# Reading the interface between a minibinder and a DUF695 protein

The target is a DUF695 domain-containing protein from Chloroflexota, or possibly one domain of it: MGLFSFLFGRNKLKKPKREQFFSIVGAAVTVEEREGLSFSNHAGVLFSPVDSLFFEELDKEIRDLLKISSLATNTRYQILDDSMGARWVSFEDKDFEDLVEFAHIVNETFIDHGYGDRLIASVFGFFFQSKNAYWIYLPKRGKFYPLVFDNQEKRDHQLEFRLANIMEREGIDIEKPDRWYPLTGIPF

The starting design is a 65-residue minibinder: MDEEALLEFVRDVFDEAVNGDGRDPEPVLQSLVFYLAASNFDDEIIDRIEEVLSEMIEDYLRLNQ

Structure prediction before any mutation:
Amino acid sequence: MGLFSFLFGRNKLKKPKREQFFSIVGAAVTVEEREGLSFSNHAGVLFSPVDSLFFEELDKEIRDLLKISSLATNTRYQILDDSMGARWVSFEDKDFEDLVEFAHIVNETFIDHGYGDRLIASVFGFFFQSKNAYWIYLPKRGKFYPLVFDNQEKRDHQLEFRLANIMEREGIDIEKPDRWYPLTGIPF
Amino acid sequence: MDEEALLEFVRDVFDEAVNGDGRDPEPVLQSLVFYLAASNFDDEIIDRIEEVLSEMIEDYLRLNQ
Repeated sequence: MGLFSFLFGRNKLKKPKREQFFSIVGAAVTVEEREGLSFSNHAGVLFSPVDSLFFEELDKEIRDLLKISSLATNTRYQILDDSMGARWVSFEDKDFEDLVEFAHIVNETFIDHGYGDRLIASVFGFFFQSKNAYWIYLPKRGKFYPLVFDNQEKRDHQLEFRLANIMEREGIDIEKPDRWYPLTGIPF
Repeated sequence: MDEEALLEFVRDVFDEAVNGDGRDPEPVLQSLVFYLAASNFDDEIIDRIEEVLSEMIEDYLRLNQ
């Protein structure tokens, strides 16, 4: 029995409202202007393996979205494997709202096809105090949390708490610090 | 879910990844813990699994010196 087969189907996702997920757009812009947060222009969705037919359908929906948002210049996406057999859809776009929209479309596509339980995380990339920072969304929890890594790939907990306080001030629903588990191998 | 069955399963996955596939043990531990947390397992179960896997890493490093 494989790892993802064991984890598969453990909790049903409730379909999140678009407004709740998109609350981070306004928050990120406000924080960028005032707190020394900057966009890395990367985001991604991590998910467990799915069948090839659904994967082709996902790829088609992403490509259709990119055509509709042709005003989002330099948008790229990639599909990447992680070392444990999960997969990423990774996006690069200079407009943070576009990154959030793309992540939302991927999440909704999984949910609408009955694969919502295969979603592991949505990840948005930033720089905070010149360090790599990420906002992690856990769809089965419906919450965000920050990770900040120094140049030796060690966690900077002081900066993580500072970033979490900023996120909470802007109304983002933050996970308990005891559950801020590291995610390694983020492809951006 | 039976906690002992979960621990046995996670030990087996870790062992296969590290000793079977030759993967570095610390990234494997971090990935397993993350996936369990993202799958909404209880904090107490995740903490216990992290402790067990950390002991396995210490044993691995001692045996491979």

The site includes the target's N-terminal helix (Leu3 to Phe8), a hydrophobic patch around Met84, Ile120, Leu138 and Leu183, and a basic edge where Arg141 and Arg179 lie near Tyr181. The binder lays helix 2 across it, with helices 1 and 3 adding contacts. Every structure and every effect on binding described here comes from computation, not measurement.

## Helix 2 and the residues around it

Mutant 1 is p.Tyr35Leu/p.Ala37Leu, both in helix 2. Binder Tyr35 touches target Leu3, Phe4, Met84 and Ile120 and hydrogen-bonds to Asp82, while binder Ala37 meets target Tyr181 and Arg179. What do two leucines do here?

Result: The mutant is predicted to bind more tightly and becomes the best design so far. Leu35 gives up the hydrogen bond but reaches target Leu7 and Phe8, and Leu37 adds target Leu138 and Arg141. Broader nonpolar packing probably helps, though neither replacement is tested alone.

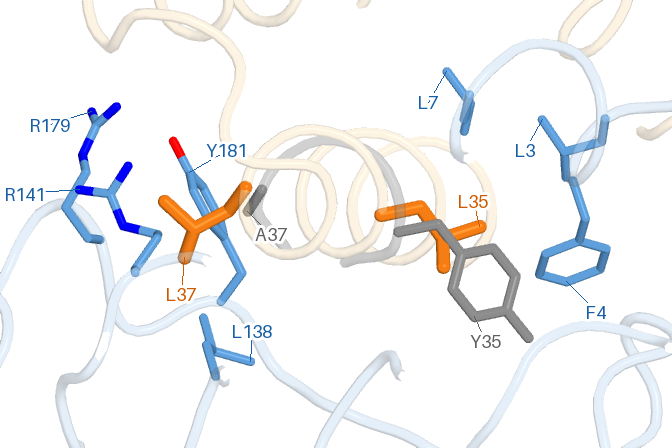
The p.Tyr35Leu/p.Ala37Leu replacements, with old side chains in gray, new ones in orange, and target residues including Leu7, Leu138 and Tyr181 in blue. Each close-up shows one of several predicted models, with close polar atoms joined by dashes; the description keeps to bonds found in a majority of the models.

Mutant 2 adds p.Phe34Ile/p.Asn40Tyr to that design. Phe34, in helix 2, rests on target Ile120, Leu138 and Leu183, and Asn40, in the following binder loop, hydrogen-bonds to target Lys140 and Arg141. What happens when one position loses a ring and the other gains one?

Result: The predicted effect is strongly negative, and no reliable binding arrangement emerges. Lost aromatic packing, lost hydrogen bonds or both could be responsible.

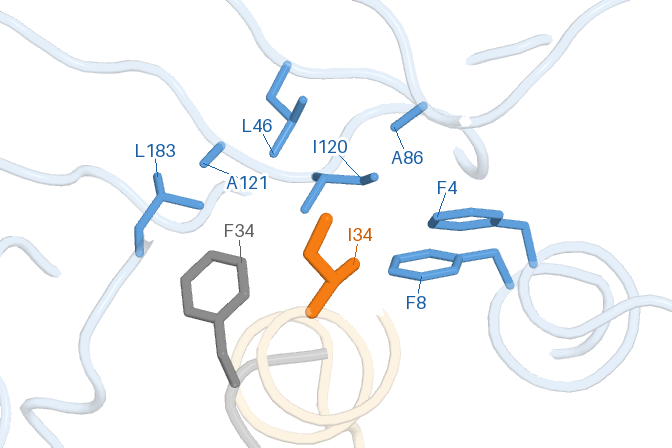
The p.Phe34Ile replacement, overlaid on the earlier design's pose, with target Leu46, Ile120 and Leu183.

Mutant 3, p.Leu32Ile/p.Asn40Tyr, again replaces the asparagine bonded to target Lys140 and Arg141. Binder Leu32, in helix 2, only grazes target Leu3. How does the tyrosine fare with this partner?

Result: This design is predicted to bind much more weakly. Ile32 sits against target Leu3, but Tyr40 hardly reaches target Asn11 and Arg141. The loop's missing hydrogen bonds seem the likelier cause.

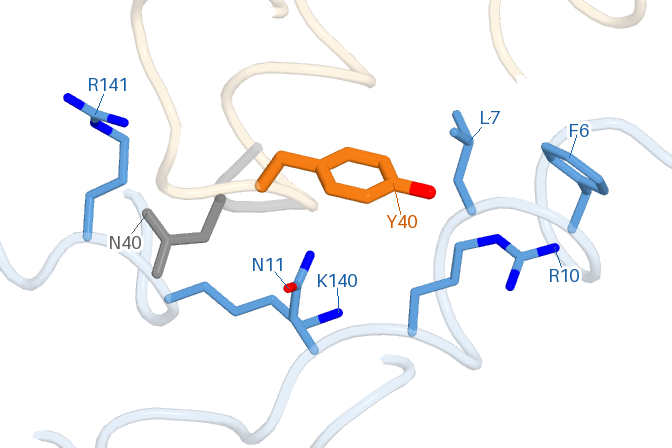
The p.Asn40Tyr replacement beside target Asn11, Lys140 and Arg141.

Mutant 4 is p.Phe9Leu/p.Phe34Leu. Phe9, in helix 1, lies against target Leu3 and Phe6, and binder Phe34 covers the hydrophobic patch. Can leucine stand in for these rings?

Result: The pair is expected to hurt greatly, leaving the binder's placement uncertain. Leucine is just as nonpolar, so size or shape probably matters at one or both positions.

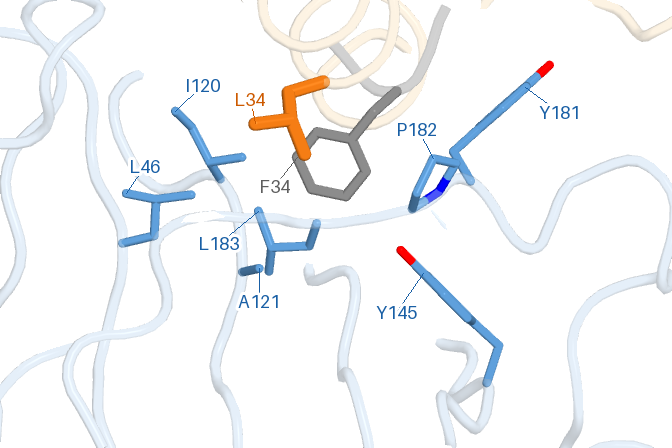
The p.Phe34Leu replacement among target Leu46, Ile120 and Leu183.

Mutant 5 is p.Arg23Asn/p.Leu37Glu. Binder loop residue Arg23 brushes target Met84, while Leu37 contacts target Leu138, Arg141, Arg179 and Tyr181. Does an acid suit a position beside two arginines?

Result: Binding is predicted to be far weaker, with no dependable model of the complex. Position 37 may need to pack against the arginines' nonpolar stems more than pair with their charges, although the other replacement could contribute.

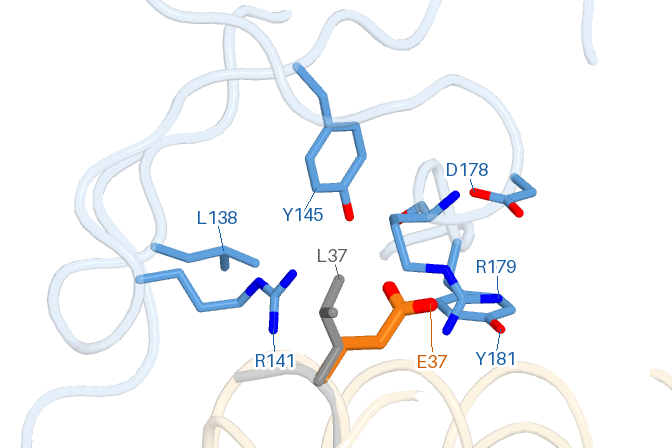
The p.Leu37Glu replacement, overlaid on the earlier design's pose, with target Leu138, Arg141 and Arg179.

Mutant 6 is p.Leu35Pro/p.Phe41Tyr. Binder Leu35 touches the target's N-terminal helix and Ile120, and Phe41, in the binder loop, leans on target Leu7. What follows from a proline and an added hydroxyl?

Result: The predicted effect is large and negative. Tyr41 still meets target Leu7, but Pro35 no longer reaches target Phe8 or Ile120. Proline also lacks the amide hydrogen that a helix uses, making it the main suspect.

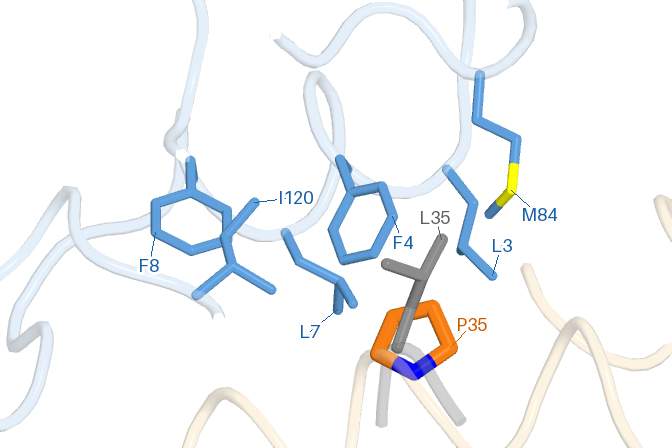
The p.Leu35Pro replacement with target Leu3, Phe4, Leu7, Phe8 and Ile120.

Mutant 7 is p.Leu6Arg/p.Phe34Trp. Leu6, in helix 1, touches target Phe6, and binder Phe34 sits on target Ile120, Leu138 and Leu183. How does the site respond to a charge and a larger ring?

Result: These replacements are expected to hurt badly, and the binder finds no convincing position. Tryptophan may crowd the patch, or arginine may spoil a nonpolar contact.

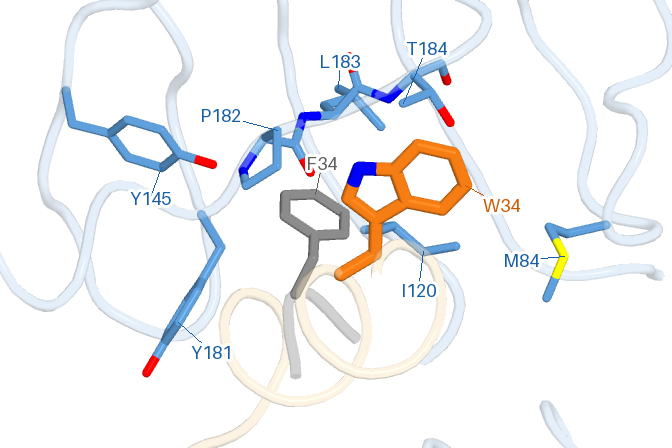
The p.Phe34Trp replacement, overlaid on the earlier design's pose, with target Ile120, Tyr145 and Leu183.

Mutant 8 is p.Val33Phe/p.Asp43Ser. Val33, in helix 2, touches target Tyr181, and Asp43, in helix 3, forms salt bridges with target Arg141 and Arg179. Is an added ring worth a lost charge?

Result: Much weaker binding is predicted, without a trustworthy pose. Serine cannot keep the salt bridges and phenylalanine may be too bulky, but the two effects cannot be separated.

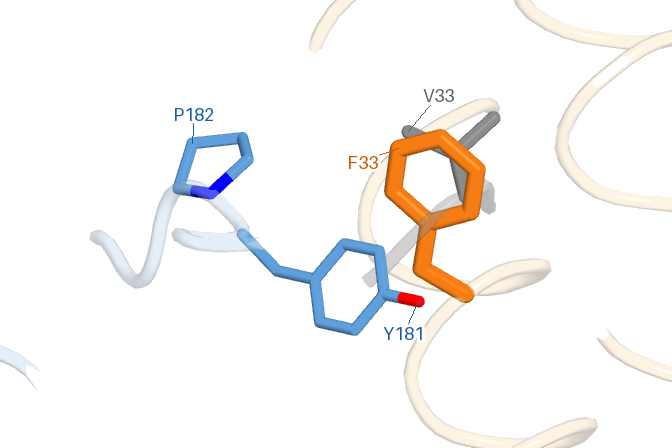
The p.Val33Phe replacement beside target Tyr181 and Pro182.

Mutant 9 is p.Phe9Ala/p.Leu35Ala. Between them, these binder residues cover target Leu3, Phe4, Phe6, Leu7, Phe8 and Ile120. What happens when both shrink to a methyl group?

Result: The predicted effect is sharply negative, and the complex cannot be modelled with confidence. Alanine at 35, like proline, is probably too short to span the target's helix and Ile120, though losing Phe9 may add to the cost.

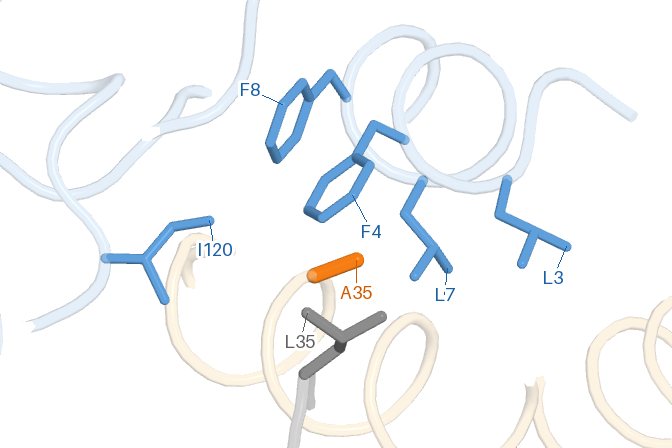
The p.Leu35Ala replacement with target Phe4, Leu7, Phe8 and Ile120.

## The surfaces near target Met84 and Tyr181

Mutant 10 is p.Ser31Trp/p.Val33Leu, both in helix 2. Ser31 makes only glancing contact with target Thr184, and Val33 rests on target Tyr181. How do two larger side chains fare?

Result: The mutant is predicted to bind more tightly and becomes the best design so far, keeping Leu35 and Leu37. Trp31 reaches target Phe4, Leu46, Met84, Ala86 and Leu183, while Leu33 stays on target Tyr181. Filling unused nonpolar space is a plausible reason, but either replacement could supply the gain.

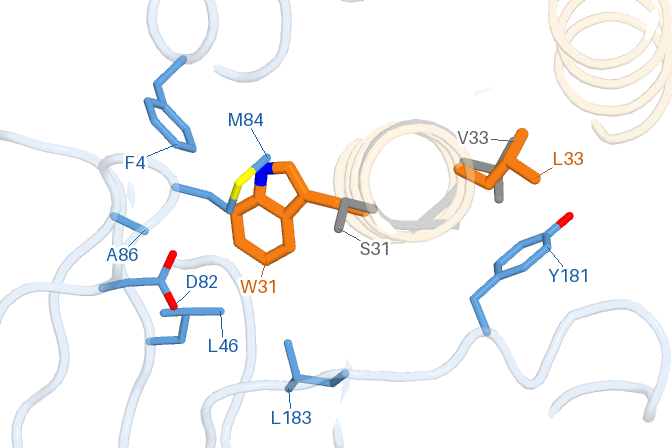
The p.Ser31Trp/p.Val33Leu replacements with target Phe4, Leu46, Met84, Tyr181 and Leu183.

Mutant 11, p.Phe9Ala/p.Trp31Arg, removes the ring on target Leu3 and Phe6 along with the new tryptophan in the hydrophobic patch. How much do these rings matter?

Result: Predicted binding is about the same, so the best design so far stands. Ala9 still touches target Leu3, and Arg31 lies along target Met84 and forms a salt bridge with target Asp82. That charge pair may offset the lost packing.

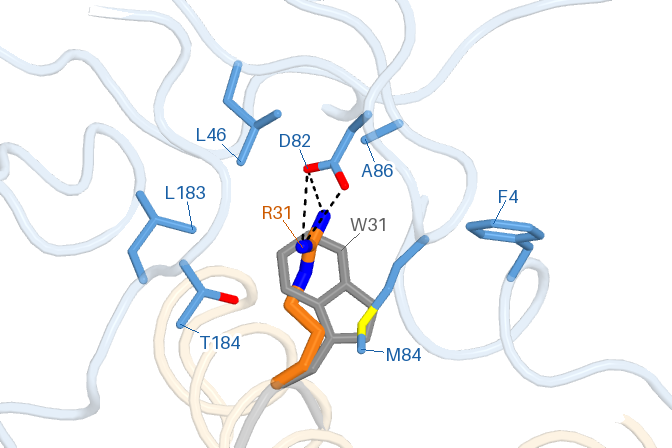
The p.Trp31Arg replacement near target Asp82, Met84 and Leu183.

## Around the target's N-terminal helix and basic edge

Mutant 12 is p.Asn40Asp/p.Phe41Tyr, both in the binder loop. Asn40 hydrogen-bonds to target Arg141, and Phe41 touches target Leu7 and Arg10. What do close chemical relatives do here?

Result: The predicted effect is roughly neutral, and neither replacement is kept. Asp40 forms a salt bridge with target Arg141, and Tyr41 preserves the ring's contacts. This supports proline as the likely problem in mutant 6.

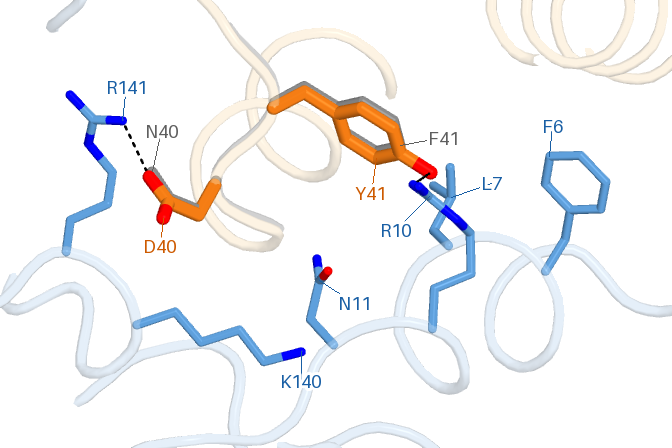
The p.Asn40Asp/p.Phe41Tyr replacements with target Leu7, Arg10 and Arg141.

Mutant 13 is p.Phe9Ala/p.Phe41Gln. One binder ring contacts target Leu3 and Phe6, the other target Leu7 and Arg10. What happens without them?

Result: The mutant is predicted to bind about as tightly and is not carried forward. Ala9 scarcely meets target Leu3, while Gln41 stays on target Leu7. Binder Ala5, Leu6 and Leu36 gain contacts with the target's helix, perhaps compensating.

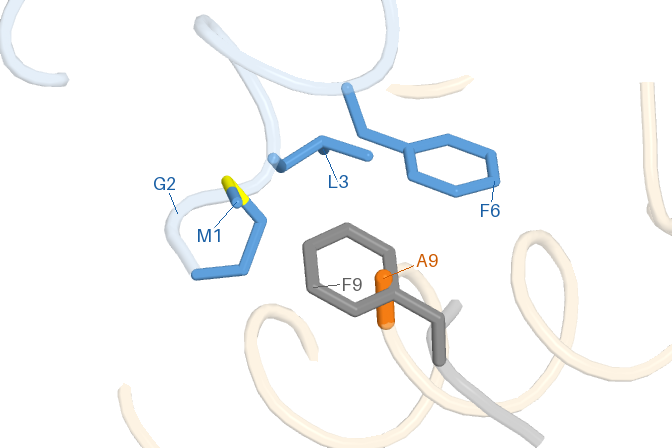
The p.Phe9Ala replacement beside target Leu3 and Phe6.

Mutant 14 is p.Phe41Leu/p.Glu50Thr. Phe41 rests on target Leu7 and Arg10, and Glu50, in helix 3, just reaches target Tyr181. Do smaller side chains suit these positions?

Result: The pair is expected to hurt severely. Thr50 hydrogen-bonds to target Tyr181, but Leu41 leaves target Leu7 and Arg10, and binder Ser39 loses its backbone hydrogen bond to target Asn11. A loosened loop may be the cause, since the tolerated tyrosine and glutamine both stay on Leu7.

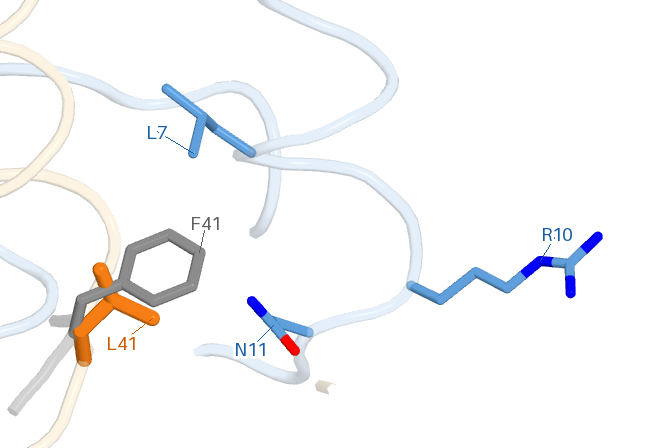
The p.Phe41Leu replacement with target Leu7, Arg10 and Asn11.

Mutant 15 is p.Phe9Leu/p.Trp31Gln. Phe9 touches target Leu3 and Phe6, and Trp31 spans the patch from target Phe4 to Met84 and Leu183. How does a neutral polar residue do at 31?

Result: Little change in binding is predicted, and mutant 10 remains the best design so far. Leu9 keeps target Phe6, and Gln31 keeps only target Met84. The contacts do not explain why so much packing can go, but the outcome cautions against crediting tryptophan alone for the earlier gain.

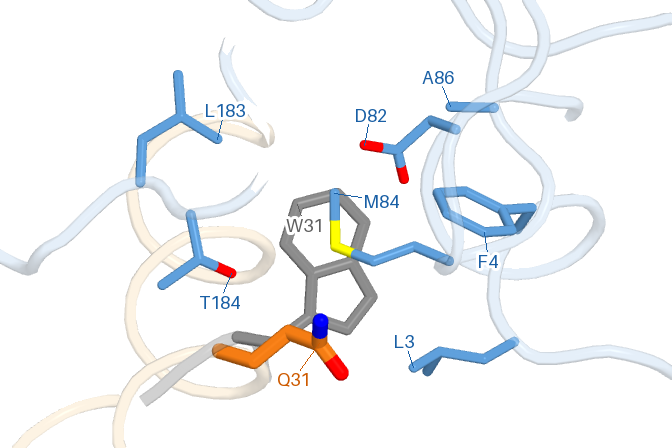
The p.Trp31Gln replacement near target Phe4, Asp82 and Met84.

Mutant 16 is p.Ala38Ile/p.Phe41Ile. Ala38, in helix 2, touches target Phe8, and Phe41 lies on target Leu7 and Arg10. What do two branched side chains bring?

Result: This mutant is predicted to bind far more weakly. Ile38 gains target Ile120 and Leu138, but binder Leu35 loses target Ile120, and Ile41 makes no lasting contact. Crowding at 38, detachment at 41 or both may explain it.

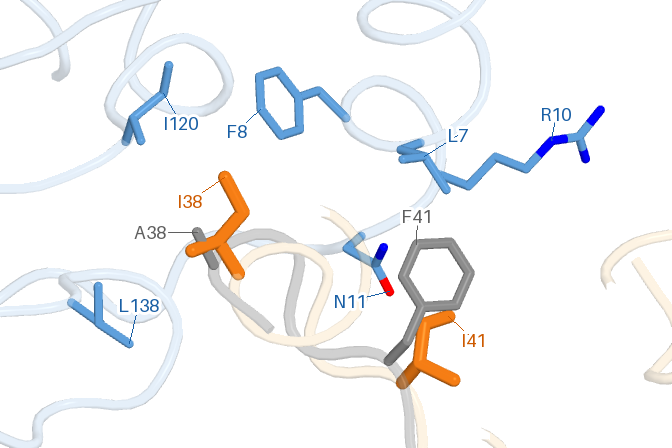
The p.Ala38Ile/p.Phe41Ile replacements with target Leu7, Phe8, Ile120 and Leu138.

Mutant 17 is p.Phe34Ile/p.Leu37Asp. Phe34 now contacts target Leu46, Ile120, Leu138 and Leu183, while Leu37 lies against target Leu138 and the basic edge. How do isoleucine and a short acid fare together?

Result: The predicted effect is heavily negative, with no credible pose. As mutants 2 and 5 also suggest, this face of helix 2 probably depends on closely fitted nonpolar side chains.

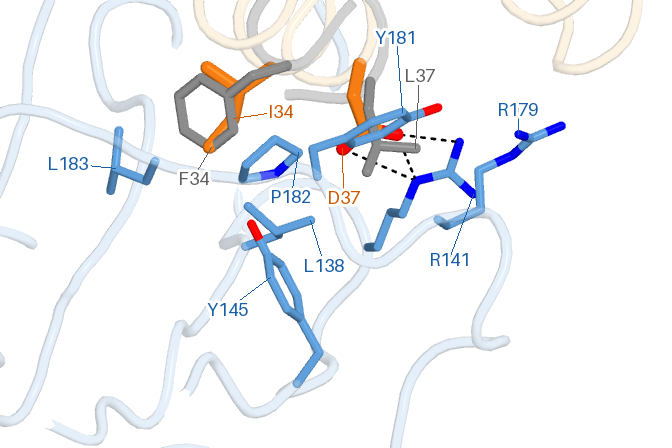
The p.Phe34Ile/p.Leu37Asp replacements with target Leu138, Arg141, Arg179 and Leu183.

## The whole interface

The best design overall is mutant 10, which carries p.Ser31Trp/p.Val33Leu/p.Tyr35Leu/p.Ala37Leu. Its interface is modelled with confidence, and it is predicted to bind more tightly than the starting design.

Final sequence: MDEEALLEFVRDVFDEAVNGDGRDPEPVLQWLLFLLLASNFDDEIIDRIEEVLSEMIEDYLRLNQ

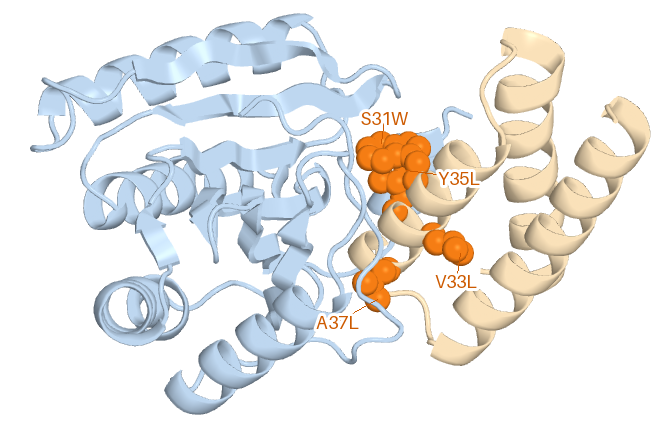
The final complex, with the target in pale blue, the binder in pale orange, and side chains that differ from the start as orange spheres.

The predictions favor a nonpolar face on binder helix 2: phenylalanine at 34 on the hydrophobic patch, leucine at 35 against the target's N-terminal helix, and leucines at 33 and 37 by target Tyr181. Position 31 accepts tryptophan, arginine or glutamine, all long enough to reach target Met84. With that face in place, position 9 tolerates smaller residues.

Around it, the predictions favor asparagine or aspartate at 40 to engage target Arg141, aspartate at 43 to pair with target Arg179, and a residue at 41 that stays on target Leu7, as phenylalanine, tyrosine and glutamine do.

They disfavor designs with isoleucine, leucine or tryptophan at 34, proline or alanine at 35, an acid at 37, tyrosine at 40, or leucine or isoleucine at 41. Every mutant changes two positions, so each of these preferences is an inference from pairs.